# A minibinder against 3-dehydroquinate dehydratase

A binder at this site has to reconcile polar backbone with nonpolar side chains. The target, 3-dehydroquinate dehydratase from Alphaproteobacteria, presents strands whose amides need hydrogen-bond partners, set among hydrophobic residues and a partly charged rim. The starting 79-residue minibinder runs a strand of its own between two target strands, with loops and helices alongside. All structures and outcomes here are predicted, and none draws on a binding measurement.

Target: MLGKREPQMYGSTTLQEIETDCRYFAQDNGFELTFYQSNNECMIIEWIQNADGVADGIIINPAAFTHTSIAILDALKTVRCPIVEIHISNPYQRERFRHISYVSQVATGTICGFGAYGYILALSSMLNLLK

Starting binder: GRRLLADDATVIWVFPRDRPQFRVFRAARRALESGDAEAIRDAERRFEEAFPDPEMRRREPRAYRLFTDMIAAARRRAR

Backbone model:
């Protein structure tokens, strides 16, 4: 039900639905996930910093902070694991100011424009990165 | 359902296999959520297994601090 077959579902997909799909993918591939979600920049920074020495990889959808948060960029610089950045939409099809991502400066890779399925793509890429 | 993705950032931690650090994190989270004395003892045991010597604590200071803070919070809840 994810992905290209039903494009309009990407815009209405809840984080809970995405989390469920991600957990099925992780279960099928023998790895574990911990999800954090917040609109509080300080909490996002703390979660990133706390991953160091604990998590083997970080997948981040920076949402509104993509183009504005040097603080999140700095936090990501302090962790030693691979980082995959995702975006629901393709920012390069939008306003010019959205073409700059602070996160992409430290991310191992960026996935954008595939809607909610981008989370599955990021997990798949992370599995390969962590071999 | 609501469109939480449009409003909030998401950070996912990935663990491609069961590791000592993940075992401590999982146990500490269970202890924090329950406040149960047995869960707290299990978290403490897992923590000692993951950090058996001072050098590990110096190499992983953030993980060490995270786990000690979680276990302390679980003990506070248990009261």

Each design mutates the best design so far and is compared with it; mutations are discarded unless described as kept. Three-letter names denote target residues unless marked as the binder's.

## The central strand and N-terminal loop

Mutating tryptophan 13 to serine gives a poorer predicted binder. Midway along the binder's strand, the tryptophan pairs its backbone with Thr34, hydrogen-bonds to the Trp47 backbone and rests against Tyr36, Trp47, Asn50, Ala51, Val54 and Ala55. The variant cannot be placed reliably, probably because serine leaves this broad pocket unfilled.

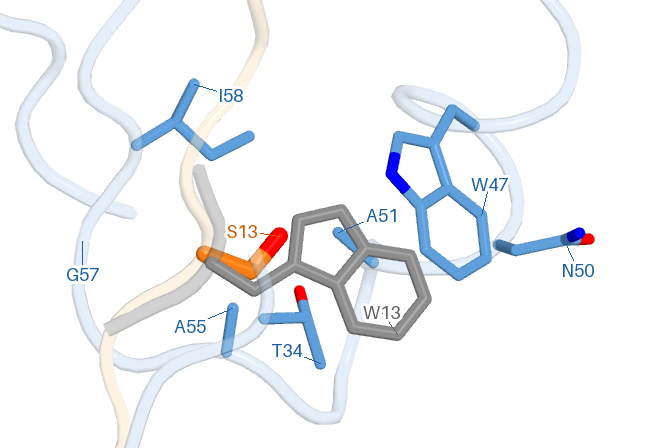
Tryptophan 13 to serine near Thr34, Trp47 and Ala51, with the old side chain gray, the new one orange and target residues blue. These views use one predicted model apiece and draw its polar contacts as dashes; a bond that most other predictions lack is treated as absent in the text.

Alanine 9 to glutamate, with arginine 26 to leucine, leaves the ranking about unchanged. At the strand's start, glutamate retains alanine's backbone pairing with Ser38 and contacts with Ile44 and Phe65, trading Pro62 for Asn39 and Ala63. The first-helix arginine only grazes Glu32, and leucine finds no lasting partner, so little seems at stake there.

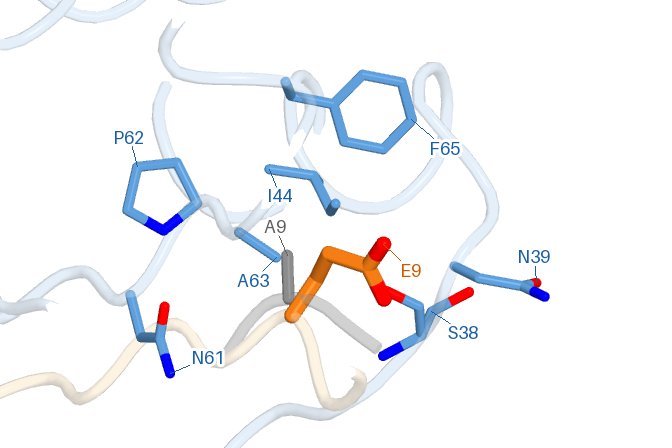
Alanine 9 to glutamate beside Ser38, Asn39, Ile44 and Phe65.

With leucine 5 to asparagine and aspartate 7 to glutamate, the design ranks about level. In the N-terminal loop, leucine's contacts with Leu15, Ile18, Ile88 and Tyr119 give way to a backbone hydrogen bond to Gln37, while position 7 remains peripheral. This leucine's hydrophobic packing appears dispensable.

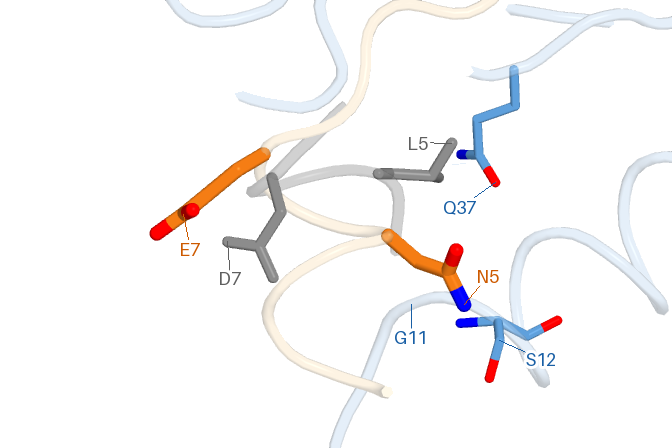
Leucine 5 to asparagine and aspartate 7 to glutamate, with the old binder overlaid on the new pose and Gly11, Ser12 and Gln37 drawn.

Leucine 5 to histidine plus alanine 63 to glutamine ranks lower, and the binding mode becomes uncertain. The alanine, in the binder's fourth helix, sits against Gly53. Since position 5 tolerates asparagine, crowding by glutamine is plausible, though neither mutation is tested alone.

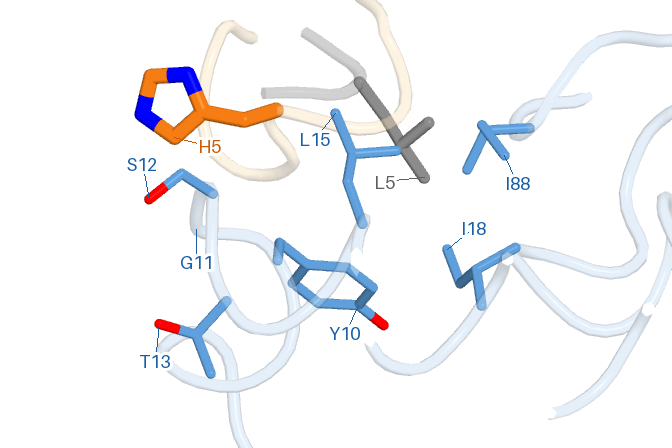
Leucine 5 to histidine near Leu15, Ile18 and Ile88.

## The flanking helices and loop

The design with phenylalanine 22 to isoleucine is a poorer predicted binder. This first-helix ring touches only Glu32, which hardly explains why the variant has no dependable pose. The ring may also support the binder's own fold.

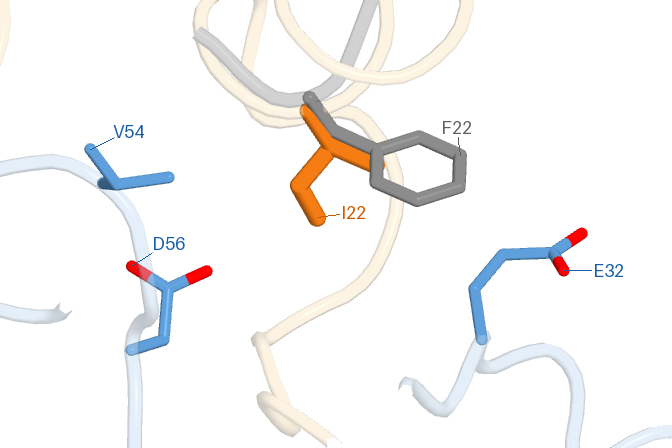
Phenylalanine 22 to isoleucine, overlaid on the earlier design's pose near Glu32, Val54 and Asp56.

Aspartate 8 to methionine makes no appreciable difference to the ranking. Just before the strand, methionine still lies against Gln37 and Ser38 but lacks aspartate's hydrogen bond to Gln37. That bond probably contributes little, as is common where water competes.

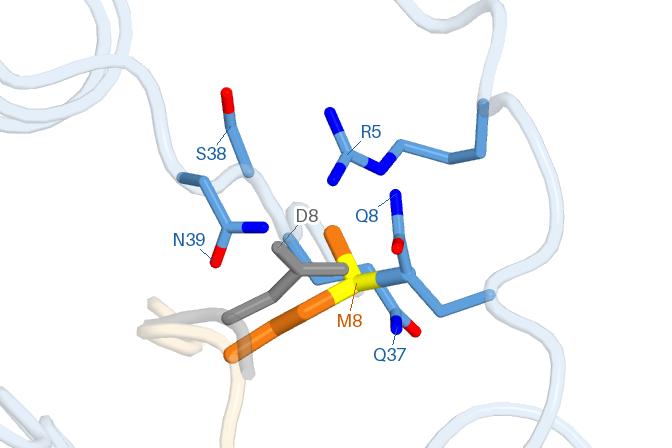
Aspartate 8 to methionine beside Gln37, Ser38 and Asn39.

Combining leucine 4 to histidine with leucine 66 to proline lowers the ranking. The binder's loop loses its contacts with Leu15 at both positions 4 and 5. Proline still reaches Asn50, as leucine does, but lacks an amide hydrogen and may distort the fourth helix. Either mutation could be responsible.

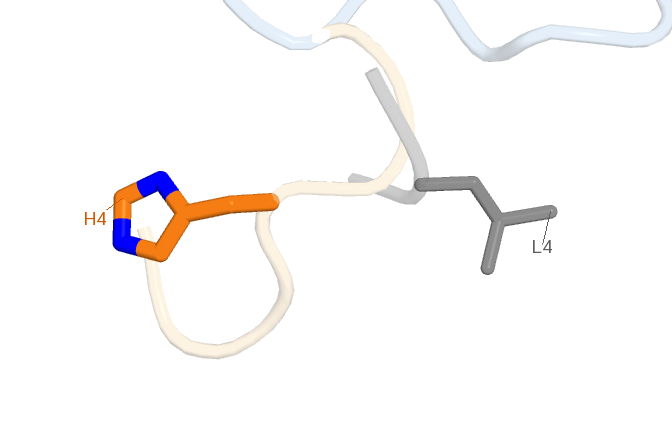
Leucine 4 to histidine, with the old binder overlaid on the new pose and no target residue near enough to draw.

## Side chains along the strand

Tryptophan 13 to methionine, together with alanine 63 to tryptophan, ranks far lower, with no trustworthy model of the complex. Methionine lacks the broad ring and hydrogen-bond donor used at Trp47, while a bulky ring may not fit against Gly53. Their shares cannot be separated.

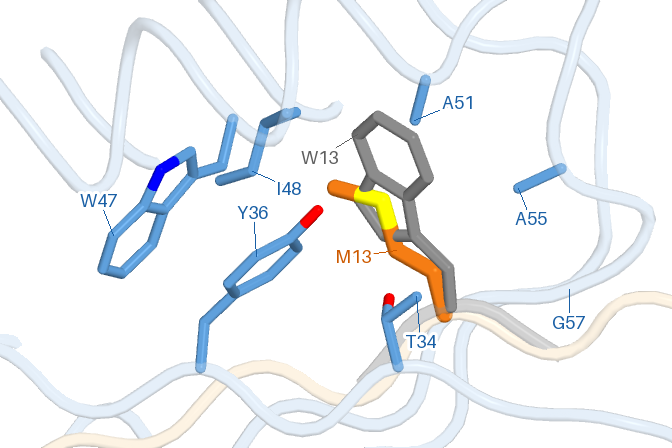
Tryptophan 13 to methionine near Tyr36, Trp47 and Ala51.

A much poorer predicted binder results from leucine 5 to isoleucine and valine 14 to glutamate. The strand's valine nestles among Phe31, Leu33, Gly57, Ile59 and Met126. The variant's placement is unresolved, but burying a charge there seems a likelier cause than the conservative loop mutation.

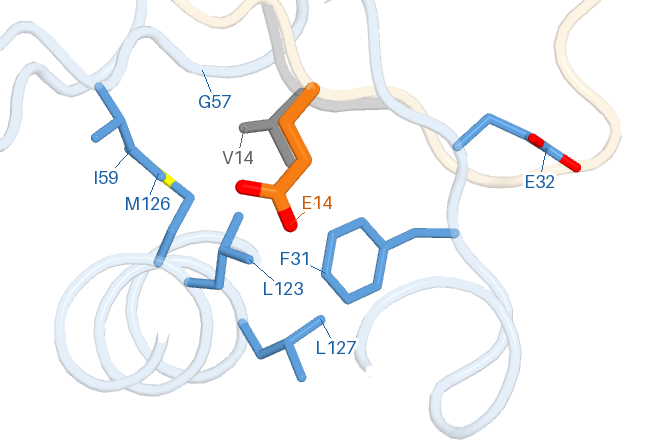
Valine 14 to glutamate among Phe31, Ile59 and Met126.

When valine 11 to phenylalanine accompanies phenylalanine 15 to leucine, the design ranks far lower. The valine fits against Ile44 and Ile60, where a ring may be too large, and the original phenylalanine covers Glu32, Val54 and Ala55. Without a reliable pose, neither strand mutation can be singled out.

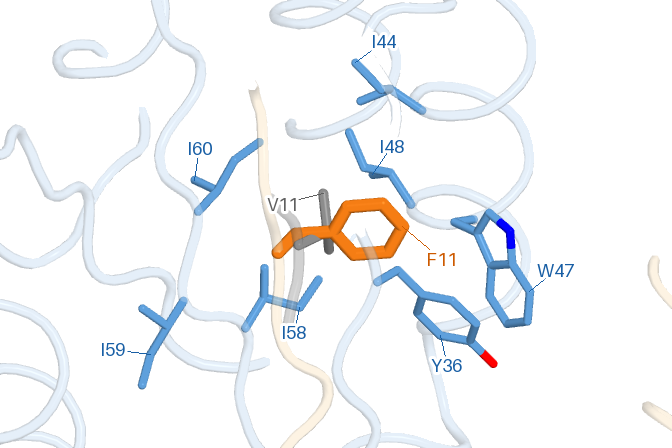
Valine 11 to phenylalanine near Tyr36, Ile44 and Ile60.

Alanine 6 to leucine with threonine 10 to aspartate gives a better predicted binder. Leucine reaches Tyr10 from a loop position that had no stable partner. On the strand, aspartate preserves the backbone pairing with Asn61 and adds packing and a hydrogen bond with Tyr119, whose hydroxyl suits a carboxylate. Either could help, and both are kept in the best design so far.

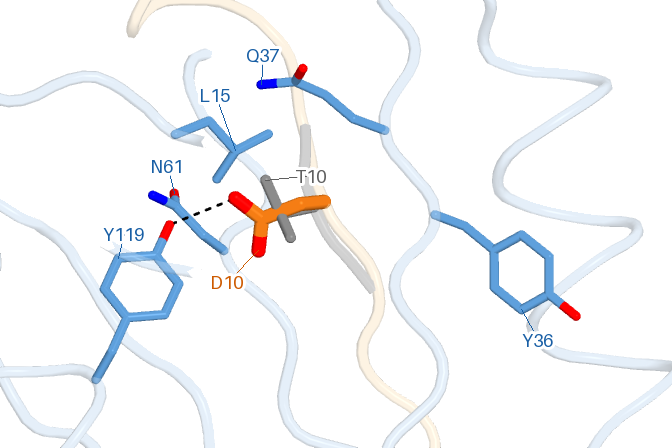
Threonine 10 to aspartate beside Gln37, Asn61 and Tyr119.

## The strand's far end and fourth helix

Leucine 5 to arginine with proline 16 to arginine ranks higher. The loop leucine, which now only brushes Gln37, yields to an arginine lying against Pro7. At the strand's end, arginine retains proline's contacts with Phe31, Asp56 and Leu130 and adds a backbone hydrogen bond to Asp56, plausibly because it has the amide hydrogen that proline lacks. Both are kept, and the credit stays with the pair.

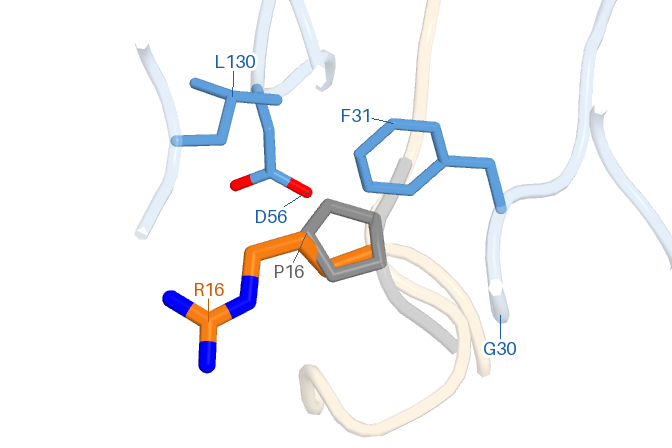
Proline 16 to arginine near Phe31, Asp56 and Leu130.

Arginine 62 to lysine and alanine 63 to glycine together make a poorer predicted binder. Lysine retains Asp52 and the hydrogen bond to Thr78 but loses Gln49, while glycine only skims Gly53, which alanine rests against. Thinner packing or a more flexible fourth helix could explain the decline.

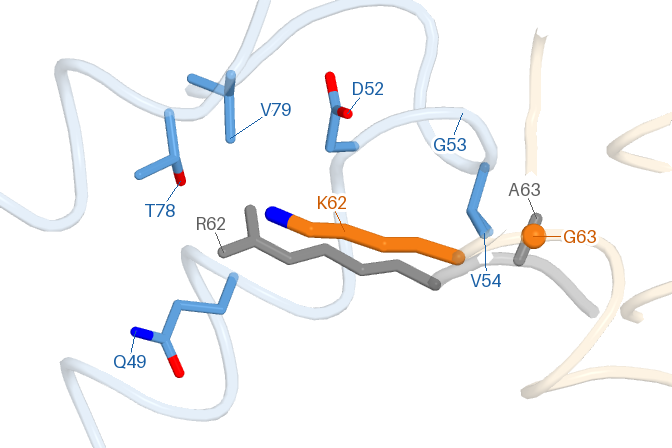
Arginine 62 to lysine and alanine 63 to glycine opposite Gln49, Asp52, Gly53 and Thr78.

Phenylalanine 15 to histidine raises the ranking. The new ring preserves the strand's pairing with Glu32 and contact with Ala55, exchanges Val54 for Leu33, and hydrogen-bonds to Thr34. A ring with polar nitrogens seems to suit this partly polar surface, although the binder's loop also gains contacts. The histidine is kept.

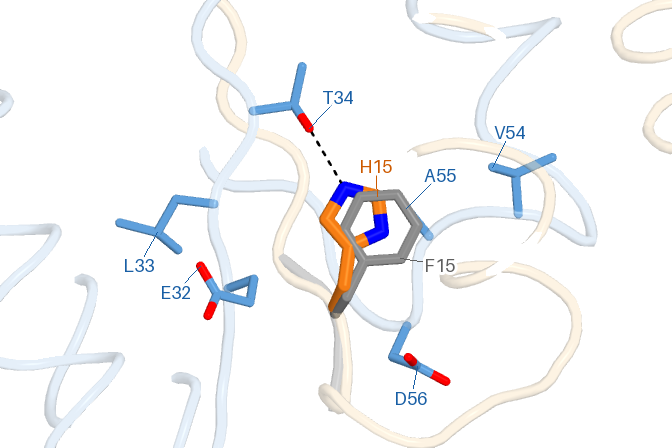
Phenylalanine 15 to histidine beside Glu32, Leu33 and Thr34.

With leucine 66 to asparagine, the design ranks lower. This fourth-helix leucine now lies against Asn50 and Val54, whereas asparagine offers only a hydrogen bond to Asn50. An exposed polar bond apparently does not repay the lost nonpolar contact.

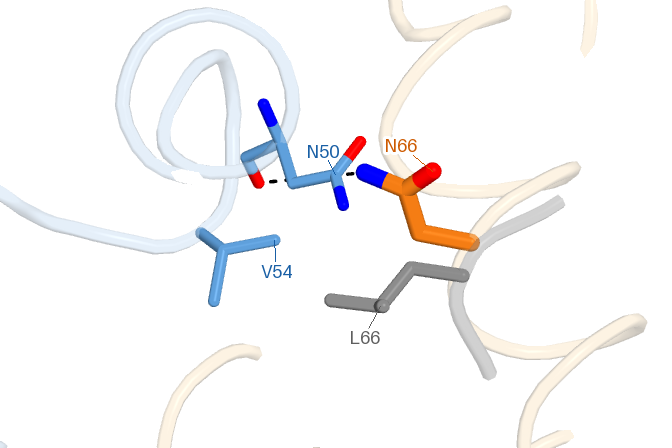
Leucine 66 to asparagine opposite Asn50 and Val54.

## The strand's pockets and the rim

Aspartate 7 to glutamine plus tryptophan 13 to leucine is a poorer predicted binder. Loop position 7 stays marginal. Leucine maintains the backbone pairing and reaches Tyr36, Ala51 and Ala55, but loses Trp47, Asn50 and Val54. An underfilled pocket is the likely cause, consistent with serine and methionine here.

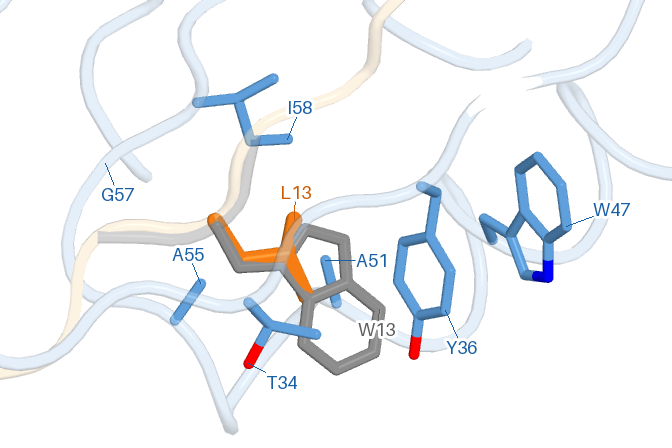
Tryptophan 13 to leucine near Tyr36, Trp47 and Ala51.

The ranking holds roughly steady with aspartate 10 to isoleucine and phenylalanine 67 to valine. Isoleucine still meets Gln37 and Tyr119, without the hydrogen bond to the latter, and valine loses the fourth-helix ring's contact with Val54. Neither interaction looks essential, though gains elsewhere may compensate.

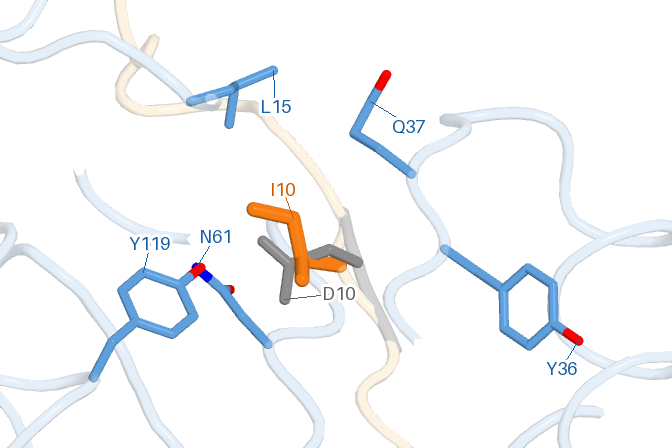
Aspartate 10 to isoleucine beside Gln37, Asn61 and Tyr119.

Alanine 9 to valine, paired with glutamate 60 to valine, ranks lower. The strand's new valine adds Ile44 and Phe65 but loses a backbone hydrogen bond to Gln37. In the loop before the fourth helix, a salt bridge with Arg80 gives way to contact with Gly53, and binder Arg62 loses Asp52 and a bond to Thr78. These polar losses may outweigh the added packing.

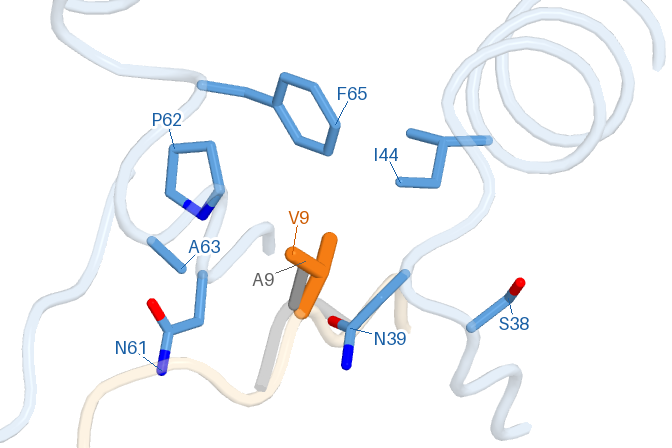
Alanine 9 to valine near Ile44, Pro62 and Phe65.

Valine 14 to threonine with arginine 62 to leucine yields a far poorer predicted binder. Threonine retains the strand pairing and bonds to the Gly57 backbone, but loses Phe31 and Ile59, suggesting that a hydroxyl suits this pocket badly. In the fourth helix, leucine scarcely reaches Gln49 and Asp52 and cannot hydrogen-bond to Thr78. Both may contribute.

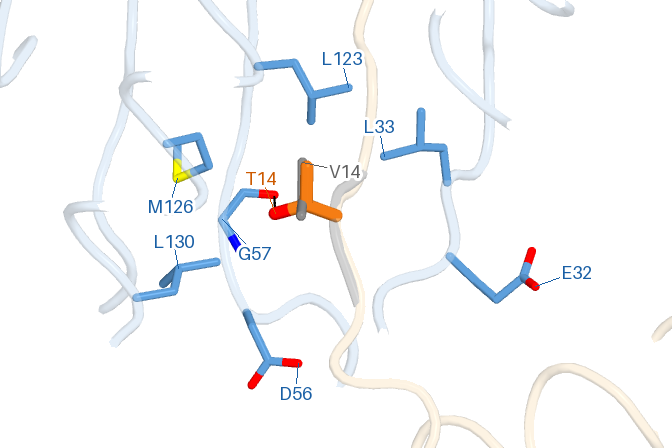
Valine 14 to threonine near Leu33, Gly57 and Met126.

## The assembled interface

The best design overall carries leucine 5 to arginine, alanine 6 to leucine, threonine 10 to aspartate, phenylalanine 15 to histidine and proline 16 to arginine. It is a far better predicted binder than the start, with a confidently modelled interface.

Final binder: GRRLRLDDADVIWVHRRDRPQFRVFRAARRALESGDAEAIRDAERRFEEAFPDPEMRRREPRAYRLFTDMIAAARRRAR

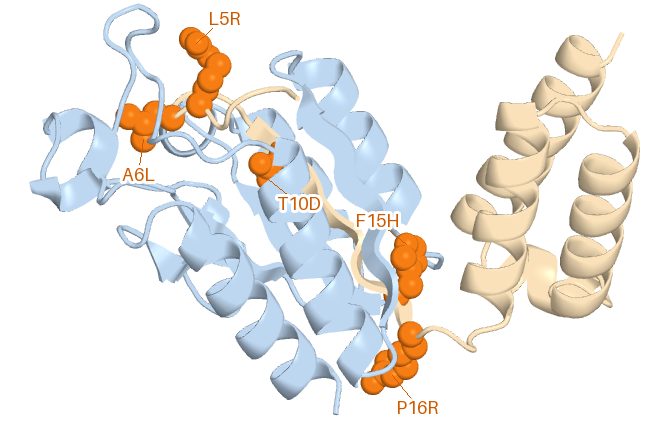
The whole final complex, with the target pale blue, the binder pale orange and side chains that differ from the start as orange spheres.

## What the target wants

The predictions favor a binder strand paired with the target's backbone on both sides, along residues 32–38 and 56–61. Tryptophan at binder position 13 fills the pocket by Trp47, and every smaller replacement tried ranks lower. Compact hydrophobic residues appear to suit positions 11, 12 and 14, although 12 is never mutated and the others only in pairs.

Near the strand's far end, polar groups are favored: histidine 15 toward Thr34 and, less certainly, arginine 16 toward Asp56. On the binder's flanks, the predictions support phenylalanine 22, leucine 66 and, from paired mutations, glutamate 60, arginine 62 and alanine 63. Positions 5, 7, 8 and 10 appear more permissive.

The predictions argue against shrinking tryptophan 13 or trading leucine 66's packing for a hydrogen bond. More tentatively, they disfavor polarity at 14, bulk at 11 or 63, proline in the fourth helix, and removing the charges that face Arg80 and Asp52.